# Fitting a nanobody to an AbiEi family antitoxin

A surface that mixes leucine and valine with arginine poses a double problem. Nonpolar side chains must be covered closely enough to exclude water, while charged groups and exposed backbone must either stay solvated or find polar partners. The target here was such a protein, the type IV toxin-antitoxin system AbiEi family antitoxin domain-containing protein of Corynebacterium hesseae, and the binder was a nanobody.

Target sequence: MKAWTTAELREMGLSKEAIRRKLRAGKLFRVHRGIYSDEWSPLAVARALAHGLSRIHFTGKTAREIHLGRKLTFPLEAEGPRTLKGKNFEVTHSRLSATTKVNDLPVVQVLWAARRLAGLESLVLRPS

Starting nanobody: QVQLQESGGGLVQAGGSLRLSCVASGRSISTDLMVWFRQAPGKERKFVAAIIVDETRYAESVKGRFTISRDNAKNTVHLQMNSLKPEDTAVYYCHSLDMDTEEQYWGKGTQVTVSS

All structures and outcomes were computed, and none was tested by experiment. Residues are numbered sequentially along each chain, not by an antibody scheme. Each mutant was made from the current lead, the best design up to that point, and compared with it. The starting nanobody could not be placed confidently on the target.

## The three binding loops

The first mutant, A50G+E55F in CDR2, was predicted to be an impaired binder. It removed a methyl group and exchanged an acid for an aromatic ring. Neither parent nor mutant had a reliable pose, so contacts could not explain the decline.

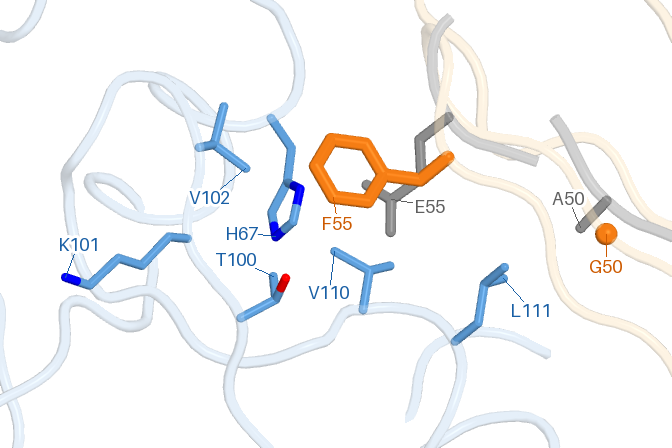
Binder changes A50G+E55F near target H67, V110 and L111, with old side chains gray, new ones orange and target residues blue. Each close-up shows one of several predicted models, with close polar atoms joined by dashes; the text counts only contacts that most of the models share.

After T31D+V53T, the binder showed about the same predicted affinity as the current lead. Making CDR1 and CDR2 more polar left its placement uncertain, and the changes were not kept.

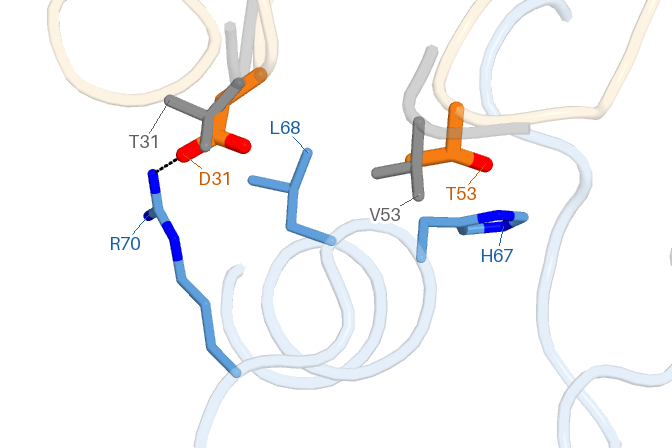
Binder changes T31D+V53T with target H67, L68 and R70.

L33R+H95V presumably made the binder inferior to the current lead. It put a charge in CDR1 and a small nonpolar group at the base of CDR3, again with no dependable pose to interpret.

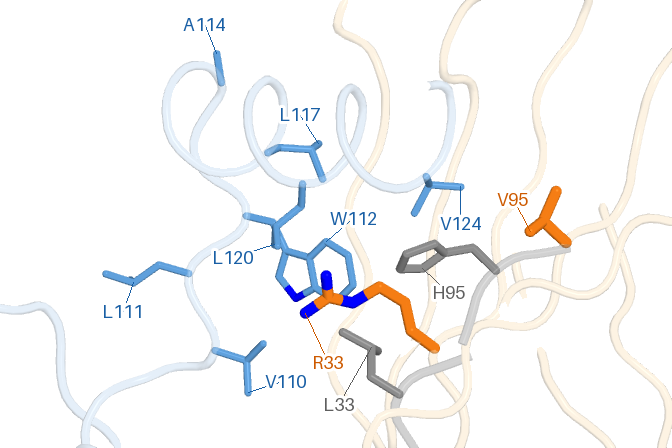
Binder changes L33R+H95V with target L111, A114, L117 and L120.

For V53L+L97V+D100S, the predicted verdict was an improved binder, and it became the current lead. A defined pose emerged, with binder L53 against target H67 and binder V97 against target L117. Binder S100 only grazed target L68 and R70. A longer side chain in CDR2 and a shorter one in CDR3 may have matched the target's helices better, although no change was tested alone.

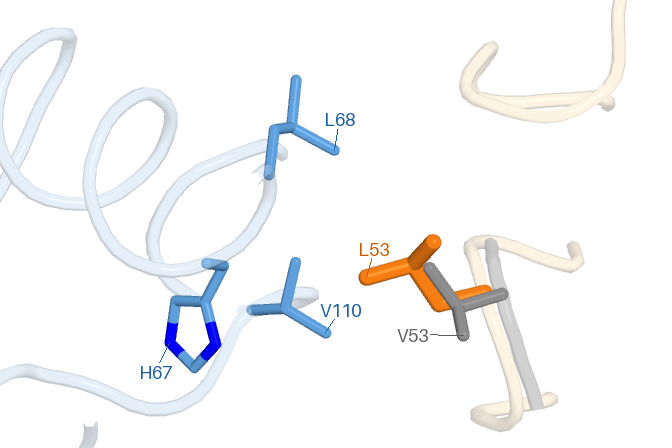
Binder change V53L with target H67, L68 and V110.

## CDR3 and the helix bearing target R64

T31L+M99V brought a large loss in predicted affinity. In the current lead, binder T31 rested on target L68, while binder M99 lay against target R64, L68 and A114 and hydrogen-bonded to R64 through its backbone. The mutant could no longer be placed reliably. Valine may have been too short to replace methionine, or leucine too bulky at position 31.

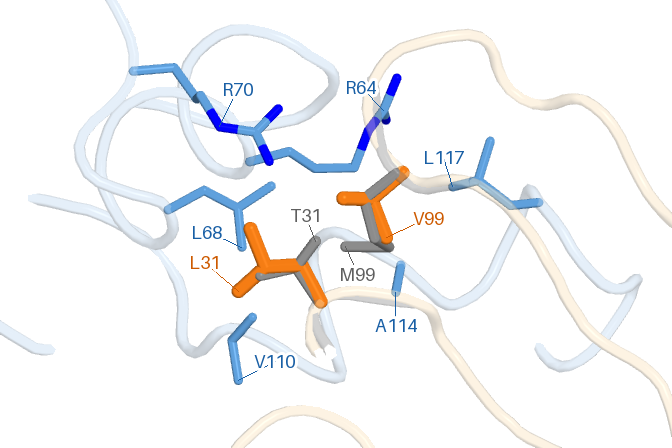
Binder changes T31L+M99V with target R64, L68 and A114.

M99L+S100D made the binder superior in the prediction, and both changes were carried forward. Binder L99 preserved the methionine's contacts, and the restored aspartate at position 100 formed a salt bridge with target R70, which serine had scarcely reached. Elsewhere, binder F37 met target L120, and binder E55 gained contact with target Q109 and a hydrogen bond to the backbone of V110. The charge pair was a plausible contributor, but its effect could not be separated from the leucine's.

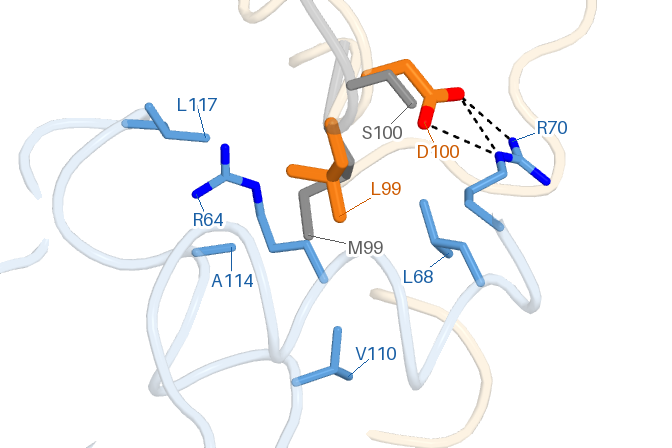
Binder changes M99L+S100D with target R64, L68, R70 and A114.

R57K+L99I gave a severely impaired binder in the model. Binder K57 lost the arginine's hydrogen bond to target Q109, but touched L123 and bonded to the backbone of V124. Binder I99 kept the backbone bond to target R64 while trading contact with A114 for L117. Binder L53 also left target L68, and the salt bridge from binder E102 to target R64 broke. Isoleucine, like valine, branches next to the backbone, which may have disturbed the loop.

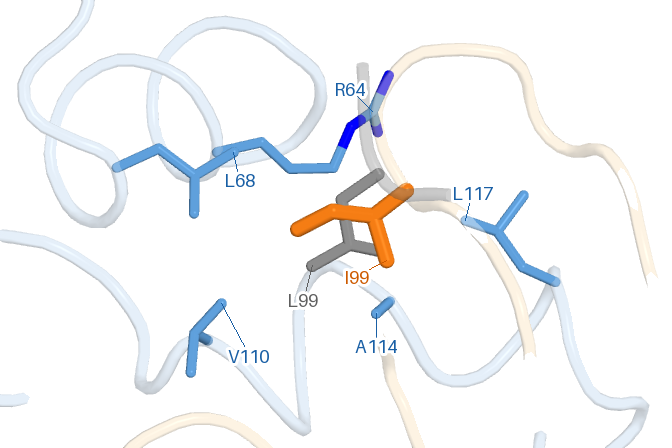
Binder change L99I with target R64, L68, A114 and L117.

After L53S+L99F, predicted affinity fell far below that of the current lead, and the pose became uncertain. Binder L53 had covered target H67 and L68, a job for which serine was probably too small and polar. A rigid ring at binder position 99 may also have crowded the space beside target R64 and A114.

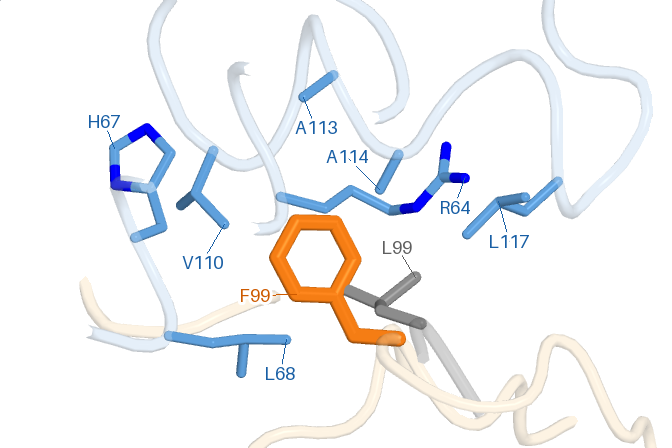
Binder changes L53S+L99F with target R64, H67, L68 and A114.

## CDR2 and the flanking contacts

E55N+Q104W presumably left the binder inferior to the current lead. Binder E55 had hydrogen-bonded to the backbone of target V110 and L111, whereas the shorter, neutral asparagine merely touched those residues. Binder Q104 had bonded to the backbone of target L117, but tryptophan found no lasting partner. The backbone bond from binder L99 to target R64 also disappeared. These lost hydrogen bonds offered a likely explanation.

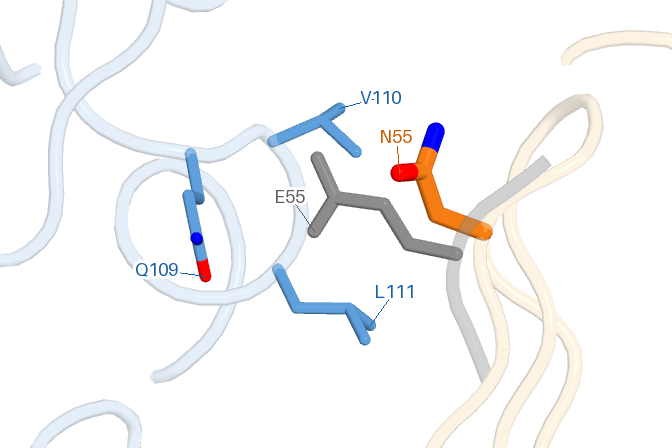
Binder change E55N with target Q109, V110 and L111.

The predicted verdict on L33T+L53I was a greatly impaired binder. Binder L33 had lain on target A114, and binder L53 on target H67 and L68. With both leucines replaced by side chains that branch next to the backbone, no trustworthy pose remained, suggesting that reach or shape mattered at one or both positions.

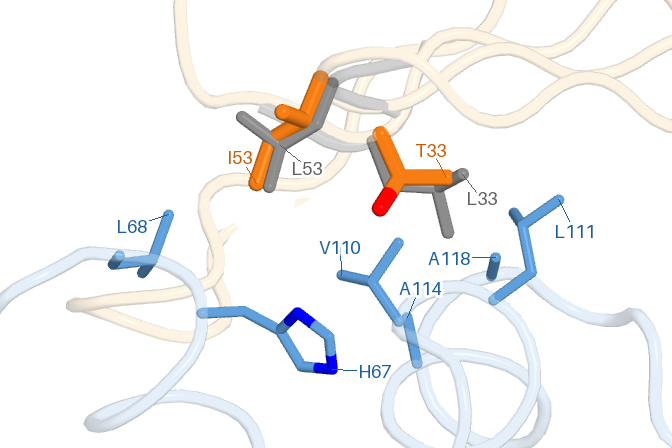
Binder changes L33T+L53I with target H67, L68 and A114.

After I52L+E55T+E102W, the binder showed a steep loss in modelled affinity and lacked a settled pose. The changes reshaped binder residue 52, which had touched target V110 and L111, and removed two glutamates. Binder E55 had engaged the target backbone, and binder E102 had paired with target R64. Losing these acids was a plausible cause, though no single change could be blamed.

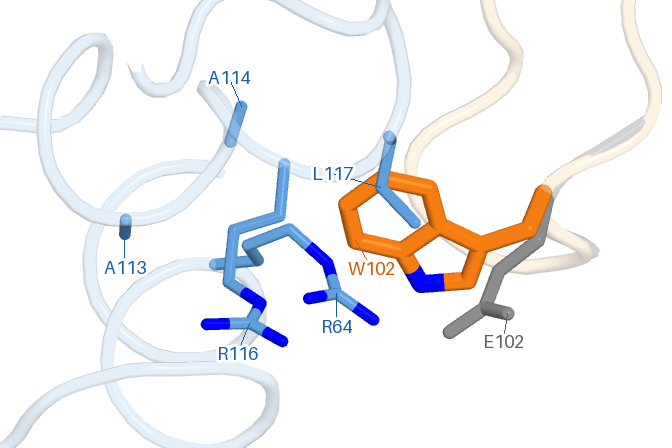
Binder change E102W with target R64, A114 and L117.

I52A+R57S made the binder superior in predicted affinity, and it became the current lead. Binder A52 still touched target V110 and L111. Binder S57 gave up the arginine's contacts with target Q109, L111 and L125, instead meeting L123 and hydrogen-bonding to the backbone of V124. Binder L99 lost its contact with target A114. Smaller side chains may have let CDR2 settle more comfortably, but the contacts alone did not explain the gain, since K57 had also reached target L123 and V124 in a much poorer mutant.

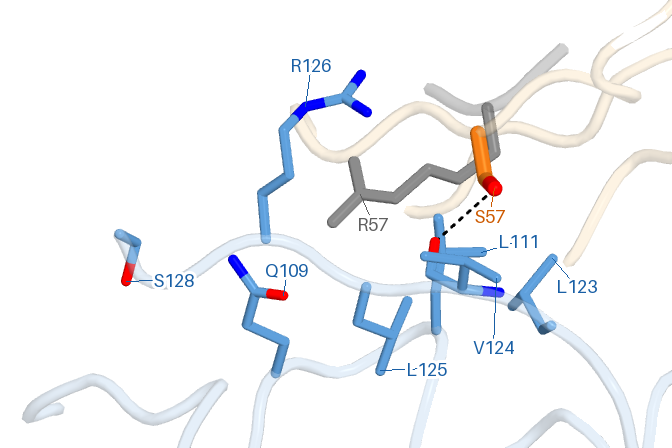
Binder changes at R57S with target Q109, L111, L123, V124 and L125.

E55N+E102I was predicted to be a badly impaired binder. Binder N55 again failed to bond to the backbone of target V110 and L111. Binder I102 still touched target L117 but could not form the glutamate's salt bridge with R64. Nonpolar contact apparently did not compensate for the missing polar interactions.

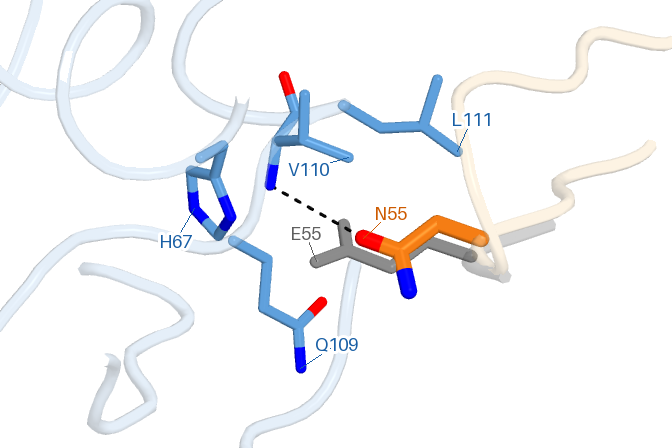
Binder change E55N with target H67, Q109, V110 and L111.

L53Y+E55V produced a large drop in expected affinity and left the binder's position unresolved. Binder L53 had by then been sitting against target H67 and V110, where tyrosine may have been too large. Valine at binder position 55 had no polar group to offer the target backbone.

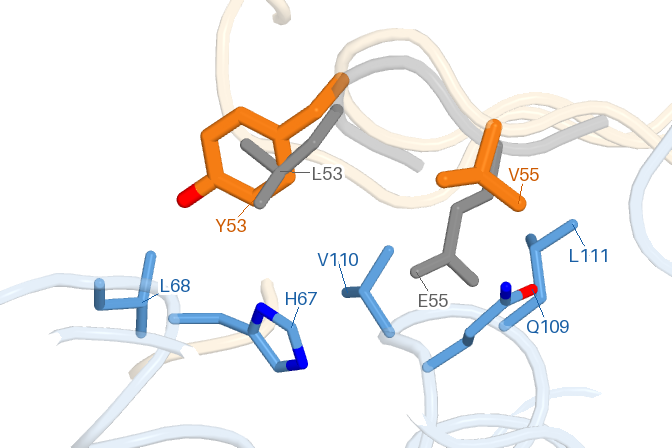
Binder changes L53Y+E55V with target H67, V110 and L111.

T31N+E55P presumably made the binder far inferior to the current lead, and no credible pose was found. Asparagine altered the residue that had rested on target L68. Proline removed the carboxylate of binder E55 and may also have bent CDR2 out of shape.

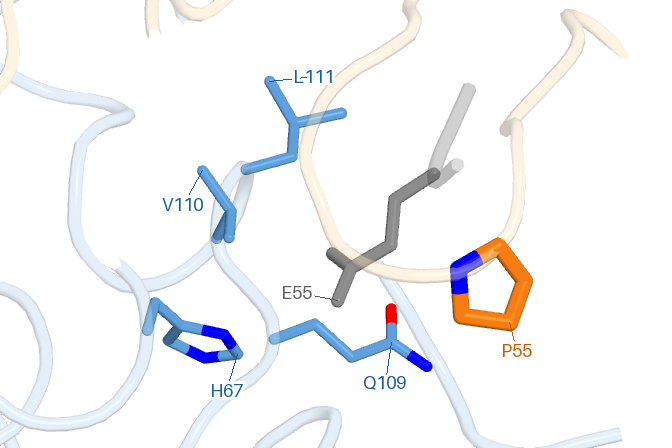
Binder changes T31N+E55P with target Q109, V110 and L111.

## The whole interface

The best design was the I52A+R57S mutant, which differed from the starting nanobody by I52A+V53L+R57S+L97V+M99L. It was predicted to bind far better than the start, with a confidently modelled interface.

Final nanobody: QVQLQESGGGLVQAGGSLRLSCVASGRSISTDLMVWFRQAPGKERKFVAAIALDETSYAESVKGRFTISRDNAKNTVHLQMNSLKPEDTAVYYCHSVDLDTEEQYWGKGTQVTVSS

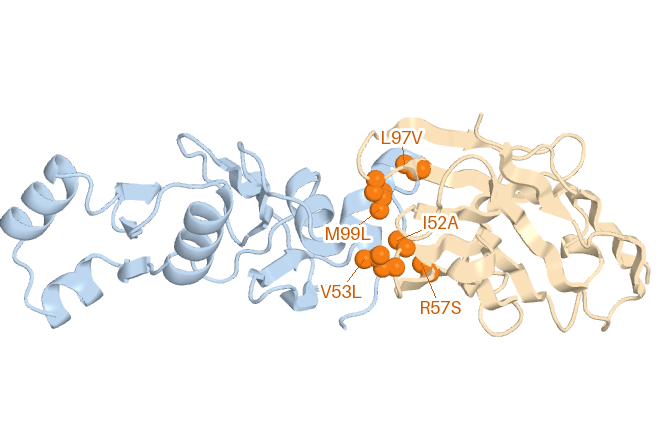
The final complex, with the target pale blue, the binder pale orange and side chains that differ from the start shown as orange spheres.

The predictions favored a nonpolar core with well-placed polar partners around it. Binder L53 covered target H67 and V110, A52 met V110 and L111, and V97 met L117. Binder T31 and L33 rested on target L68 and A114, while binder V35, F37 and F47 gathered around target L120. At binder position 99, beside target R64, leucine or methionine was favored.

Among polar groups, the models favored acids at binder positions 100 and 102 for target R70 and R64, and glutamate at 55 for the backbone of target V110 and L111. Binder S57 and Q104 bonded to the target backbone at V124 and L117. Binder K63 remained close to the like charge of target R126, an untested feature.

Because changes always came in groups, the cautions for single positions are inferences. The predictions argued against replacing binder E55 or E102, against valine, isoleucine or phenylalanine at 99, and against exchanging the leucine at 53 for serine, isoleucine or tyrosine.